Engineer: The target is an alphaproteobacterial peptidoglycan binding domain-containing protein: MQVNAGGNAIKILQRLMQNFGQNLTVDGALGPKTCKIAHELWAQAPDHTVDAYGIARRNYYYQLADRRATSRKYARRRDGGKGGWIRRAEEFISPRFQLTDMEHQQRTASWA

The starting binder is a nanobody, numbered sequentially: EVQLVESGGGLVQAGGSLRLSCVASGITSSGGFYAWYRQPPGNERDWVATILSDLTIYADSVKGRFTVSRDNAKNTLYLQMNSLEPEDTATYYCWDDFNSIWGQGTLVTVSS

The predicted pose of the binder on its target:
Amino acid sequence: MQVNAGGNAIKILQRLMQNFGQNLTVDGALGPKTCKIAHELWAQAPDHTVDAYGIARRNYYYQLADRRATSRKYARRRDGGKGGWIRRAEEFISPRFQLTDMEHQQRTASWA
Amino acid sequence: EVQLVESGGGLVQAGGSLRLSCVASGITSSGGFYAWYRQPPGNERDWVATILSDLTIYADSVKGRFTVSRDNAKNTLYLQMNSLEPEDTATYYCWDDFNSIWGQGTLVTVSS
């Protein structure tokens, strides 16, 4: 379920839970409420929940790099291709939801 | 650049139906994470529904009455609203998580 760094991974999960209608705070802390909600979502739709988390994780990395220029190198390679953060996130996303190279290039086009 | 344009809002009698559309213009996206929100007059923006991967998830207040769907070929998100009630009166916004953008909103007024 979690991939990399505790605080960011928990925030991604919490944002996803909010988008599924759950009432919780996005604080990066893995508490009992976060654990309970995660169990309930996984039990309802495990395959779709894996895709949902992967998409949310990938989107979060683009959003982080929007705000933090020093992180852009982890999301976009020097040649314009997908950086390690994006490639790793997409390992857990069904191919039909993975970005094309053009979608990635367009998403990062404003990053000088 | 990506812009979201909602349409389909208007005045409708209680018990009626409306179909809202949200069209992304400019850069297309296959990211698979979109949502509808609404802001009732004088109130905060409330979550309505999310489509993420193959999941569709609804706020309790709209379950069974509203249906979100997506036409990937047209890069269009839909919200079918049936059995409308005055409490559904709000400005409806679509959210594109991948690009982190909101649409301009479309006003729905449900009269008794």

Where do they meet?

Analyst: On a mostly helical surface. The binder's CDR1 reaches target I55, R58 and E103, CDR2 covers target F20 and H48, and CDR3 meets target N59, Q63 and R107. The structures, and every verdict on whether binding rises, falls or holds, are computed rather than measured.

Engineer: Do the binder mutations S29Q, D54Q and F98D favour binding or disfavour it?

Analyst: They strongly disfavour it, by prediction. In CDR3, D98 gains a salt bridge to target R58 but gives up the ring's packing against Y62 and L99. In CDR2, Q54 loses the salt bridge to target R96. Both losses may outweigh Q29's new contact with target L99. The start remains the running best.

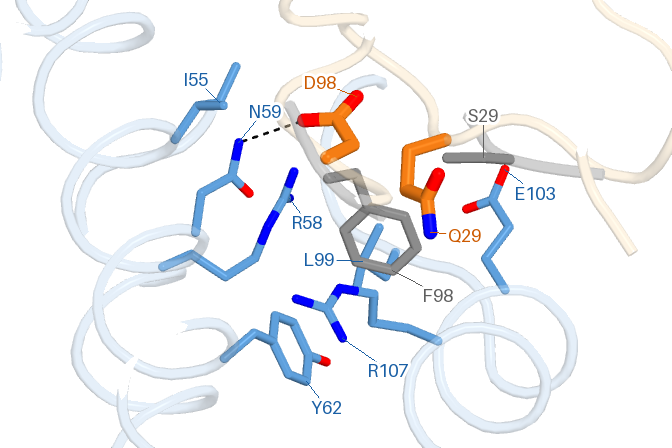
F98D and S29Q near target R58, Y62 and L99, with old side chains gray, new ones orange and target residues blue. Throughout, dashed lines are the polar contacts of just the one model drawn; the discussion ignores those that don't recur across predictions.

Engineer: If we swap in G31R and I57F, does the binder hold on differently?

Analyst: Yes, its modelled hold is far weaker. In CDR1, R31 adds a salt bridge to target E103, while F57 in CDR2 still meets target F20. But binder L52 loses F20, and S30 and S53 each lose a hydrogen bond, so the larger residues may unsettle their neighbours.

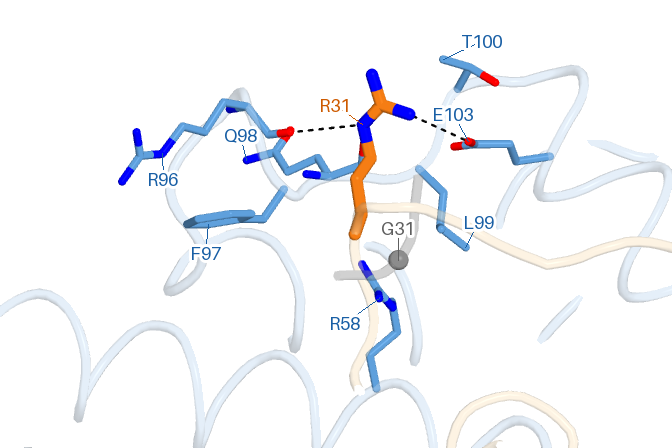
G31R beside target R96, F97 and E103.

Engineer: Does binding get worse or better with S30H, I57L and S100Q?

Analyst: Neither, in the predictions. H30 preserves the hydrogen bonds to target E103, L57 still rests on target F20, and Q100 in CDR3 trades a hydrogen bond to target Q63 for packing. We keep the start.

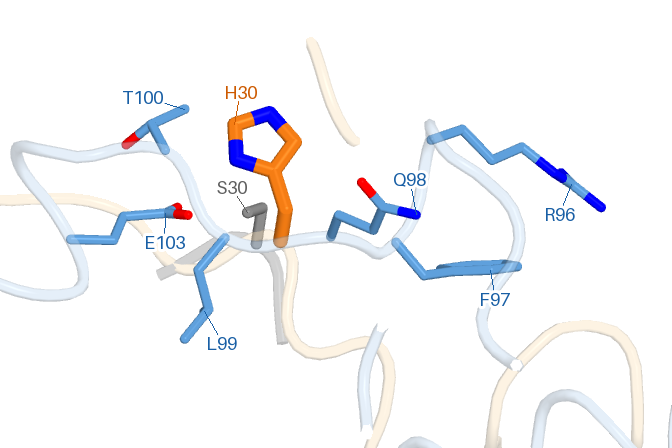
S30H near target E103.

Engineer: Would G31R, L55W and F98L hold the target more firmly?

Analyst: Yes, more firmly, as computed, and this becomes the running best. R31 pairs with target E103 and lies along F97 and L99. In CDR2, W55 extends coverage from target F20 and H48 to A45 and T49. L98 retains the phenylalanine's hydrophobic contacts. No mutation earns sole credit, but R31's success here casts suspicion on I57F in round two.

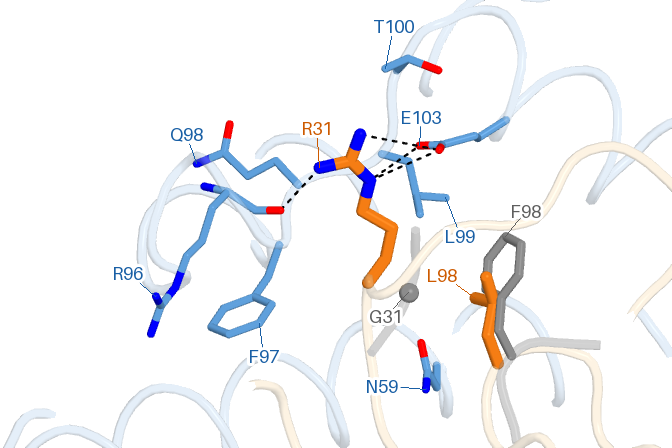
F98L and G31R with target N59, L99 and E103.

Engineer: Do G26D, L52A and S100G strengthen binding?

Analyst: No, predicted binding weakens. Alanine at CDR2 position 52 no longer reaches target I55 or F97, probably leaving a hydrophobic gap. G100 loses the hydrogen bond to target Q63, and D26 in CDR1 finds no lasting partner.

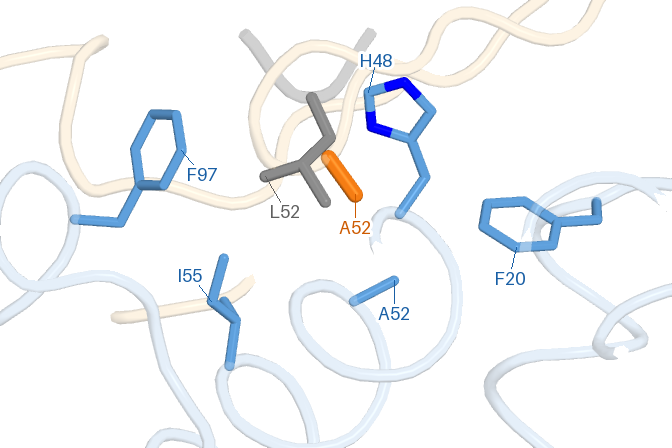
L52A among target A52, I55 and F97.

Engineer: Does the S29D, L52Y variant enhance binding?

Analyst: No, it is expected to reduce it. D29 replaces a hydrogen bond to target E103 with a nearby like charge, and binder R31 loses packing there. Y52 bonds to the target backbone but leaves F97. Repulsion is a plausible cause, though not isolated.

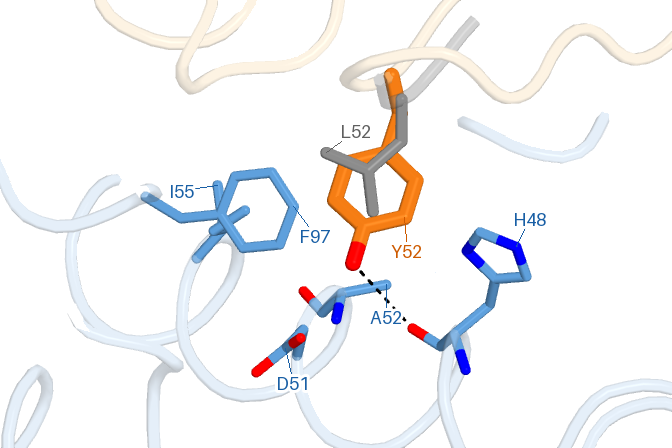
L52Y near target H48, A52 and I55.

Engineer: Do F33I, W55G and I57T favour binding?

Analyst: They heavily disfavour it in the model. I33 in CDR1 loses target L16, F20 and A52, and G55 gives up nearly all the tryptophan's contacts, although T57 still meets target F20. Removing two rings probably uncovers too much hydrophobic surface.

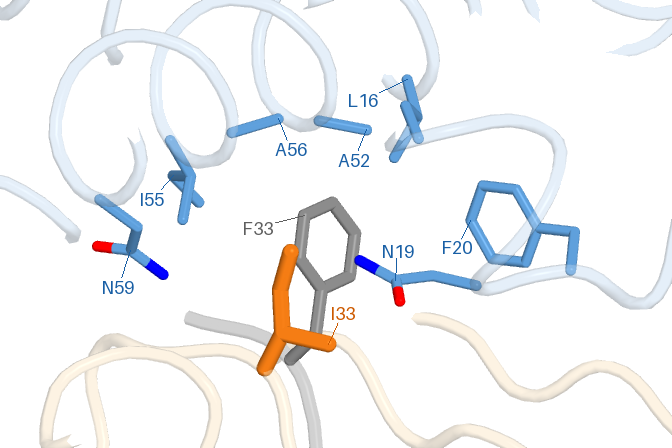
F33I with target L16, F20 and I55.

Engineer: With I27W, S29K and S100T, does the hold change?

Analyst: Not really; it is predicted to match the running best, which stays. W27 in CDR1 loses target M102 and Q106, while K29 and T100 only graze the target. These contacts seem dispensable.

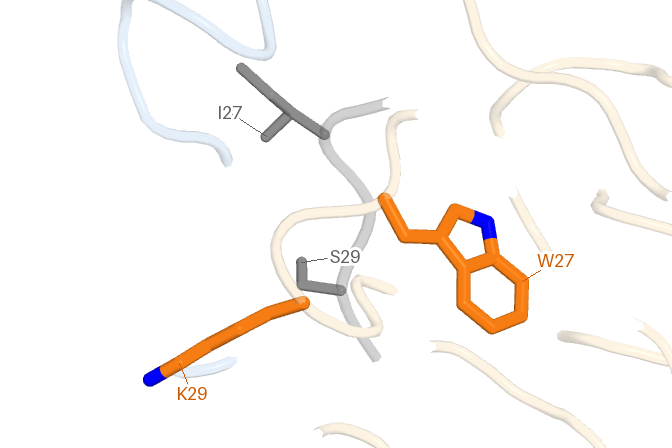
I27W and S29K, with the old binder laid onto the new pose and no target residue close enough to draw.

Engineer: Is binding worse or better with T50I, D97T and S100D?

Analyst: Much worse, the predictions say, and the pose shifts. I50 in CDR2 lacks the hydroxyl that bonded to the backbone of target N19. In CDR3, T97 and D100 lose hydrogen bonds to target N59 and Q63. Together, those bonds may position the binder.

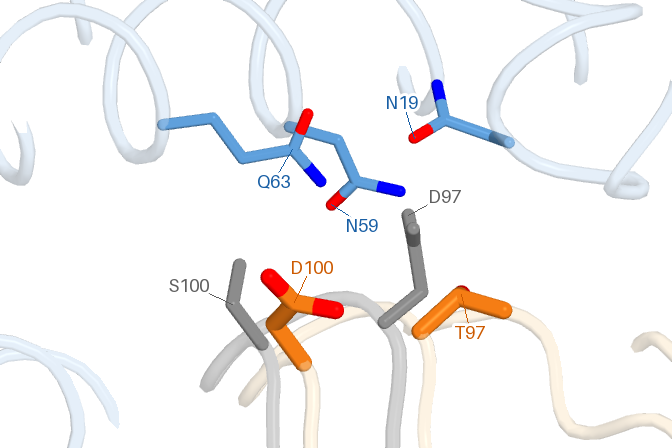
D97T and S100D near target N19, N59 and Q63.

Engineer: Would W55Y, D97N and S100N grip more firmly?

Analyst: No, less firmly, as modelled. The smaller Y55 loses target T49, and N100 touches target Q63 without a hydrogen bond. N97 preserves the aspartate's bonds. These modest changes don't clearly explain the drop.

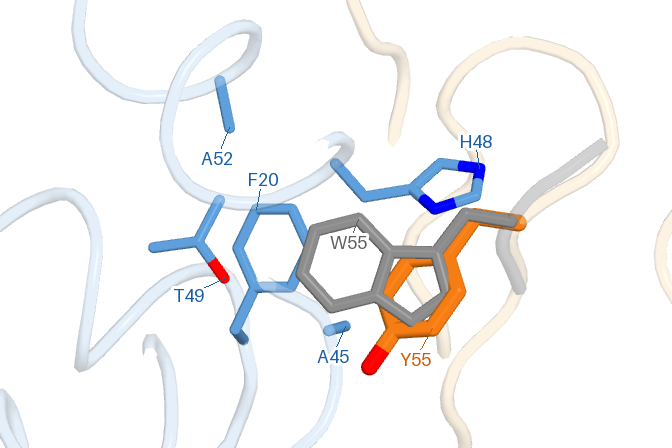
W55Y beside target F20, H48 and T49.

Engineer: Do T50R, L52I and D97G strengthen binding?

Analyst: No, computed binding is far weaker. No reliable pose emerges, so new contacts can't be read. The side chains that bonded to target N19 and N59 are both gone, and arginine may be too bulky at 50.

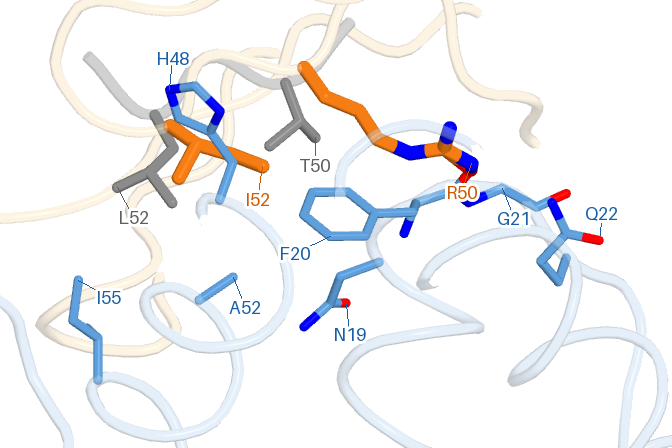
L52I and T50R near target N19, F20 and I55.

Engineer: Do R31K, S53I and L98I enhance binding?

Analyst: No, they reduce predicted binding. K31 keeps the salt bridge to target E103, but its hydrogen bond moves from the backbone of R96 to Q98. The beta-branched I98 loses packing against target R107. I53 in CDR2 meets target F97, as serine does.

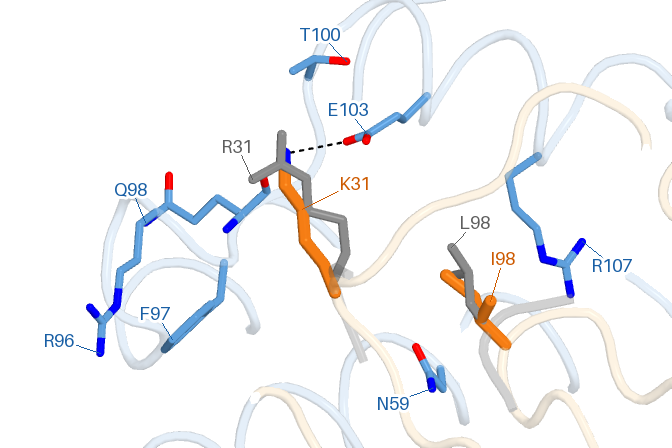
R31K and L98I with target R96, E103 and R107.

Engineer: Do L52F and N99Y favour binding or disfavour it?

Analyst: They favour it, by prediction, giving a new running best. F52 keeps the leucine's contacts and adds target F20, H48 and D51, apparently filling the hollow more completely. In CDR3, Y99 lies against target R107, which the asparagine only brushes; aromatic rings often suit arginine. Either or both may help.

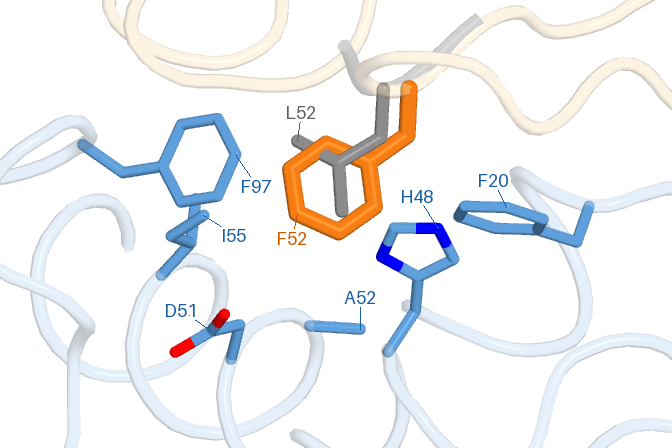
L52F among target F20, H48, I55 and F97.

Engineer: If we swap in I27A, R31K and L98I, is the hold different?

Analyst: Yes, the modelled hold loosens. A27 still touches target Q106, but K31 again loses target R96, and I98 sheds its packing against target N59, Y62, L99 and R107. Two declines now implicate this pair, without separating its members.

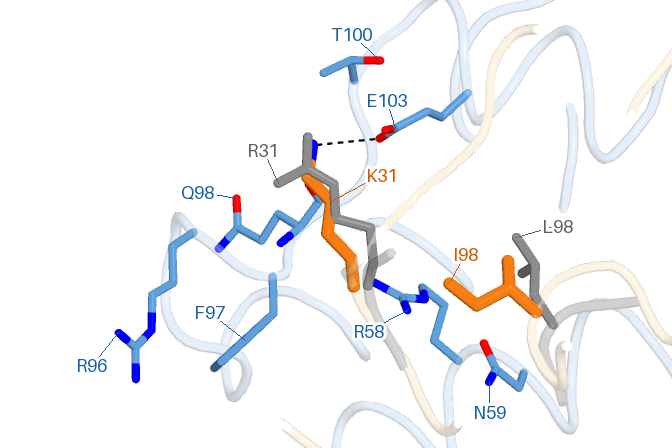
R31K and L98I near target N59, R96 and E103.

Engineer: Worse or better with G32F, F33Y and L98P?

Analyst: Far worse, as computed. P98 keeps backbone bonding but loses all the leucine's packing. F32 in CDR1 reaches target L99, while Y33 gains target N19 and leaves A52, I55 and A56. Replacing glycine and adding proline may distort both loops.

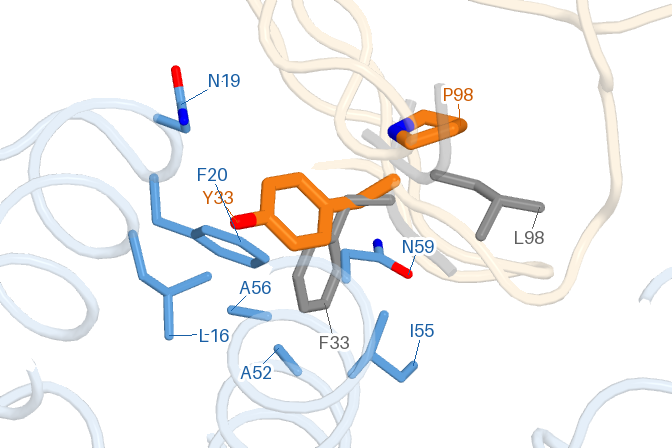
F33Y and L98P with target L16, F20, I55 and N59.

Engineer: Would F33Y, D97S and S100N hold more firmly?

Analyst: Yes, the predicted hold is firmer, and this becomes the running best. Here Y33 retains target A52 and I55. The small S97 keeps the bonds to target N59 and Q63 and adds a backbone bond to N59, a possible source of the gain. N100 still rests on Q63. Since F33Y and S100N also appear in losing variants, context seems to matter.

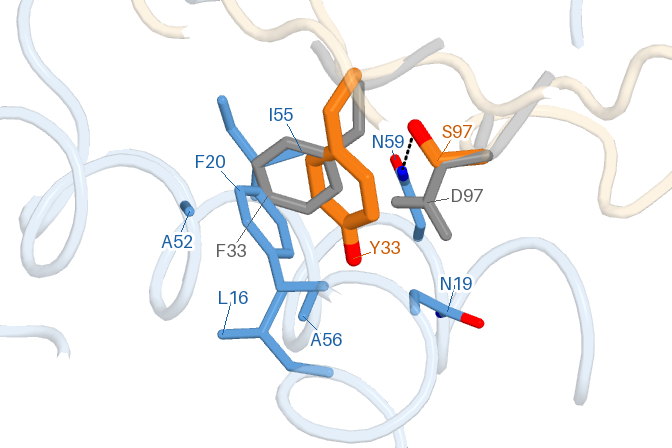
F33Y and D97S near target F20, I55 and N59.

Engineer: Do S53R, I57E and Y99R strengthen binding?

Analyst: No, expected binding falls sharply. R53 gains a salt bridge to target E103, but E57 sits near the like-charged target D47, and R99 loses contact with target R107, perhaps through repulsion.

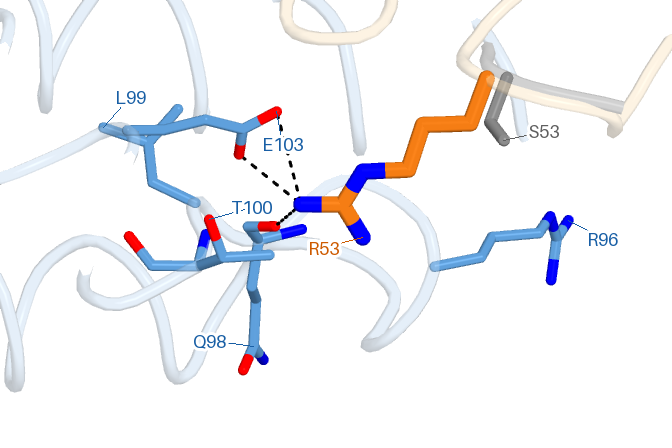
S53R near target Q98 and E103, with the old binder laid onto the new pose.

Engineer: Which design comes out best overall?

Analyst: The round sixteen design, carrying G31R, F33Y, L52F, L55W, D97S, F98L, N99Y and S100N. It is predicted to bind far better than the start, with a confidently modelled interface: EVQLVESGGGLVQAGGSLRLSCVASGITSSRGYYAWYRQPPGNERDWVATIFSDWTIYADSVKGRFTVSRDNAKNTLYLQMNSLEPEDTATYYCWDSLYNIWGQGTLVTVSS

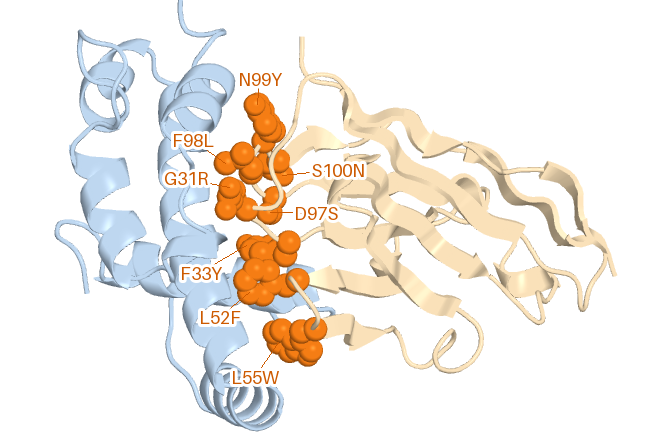
The final complex, target pale blue and binder pale orange, with side chains that differ from the start as orange spheres.

Engineer: What does this target want from a binder?

Analyst: The predictions favour aromatic side chains at binder positions 33, 52 and 55, covering the surface around target F20, H48 and I55. They favour arginine at 31 against target E103, leucine at 98 against target Y62 and L99, and tyrosine at 99 beside target R107. Small hydrogen-bonding residues, T50 and S97, suit target N19 and N59. Positions 27 and 100 look more tolerant.

Most mutations come in groups, so individual assignments are inferences. Still, the predictions argue against stripping hydrophobic bulk from 33, 52 or 55, losing the hydrogen bonds at 50 and 97, putting aspartate, isoleucine or proline at 98, and placing like charges near target D47, E103 or R107.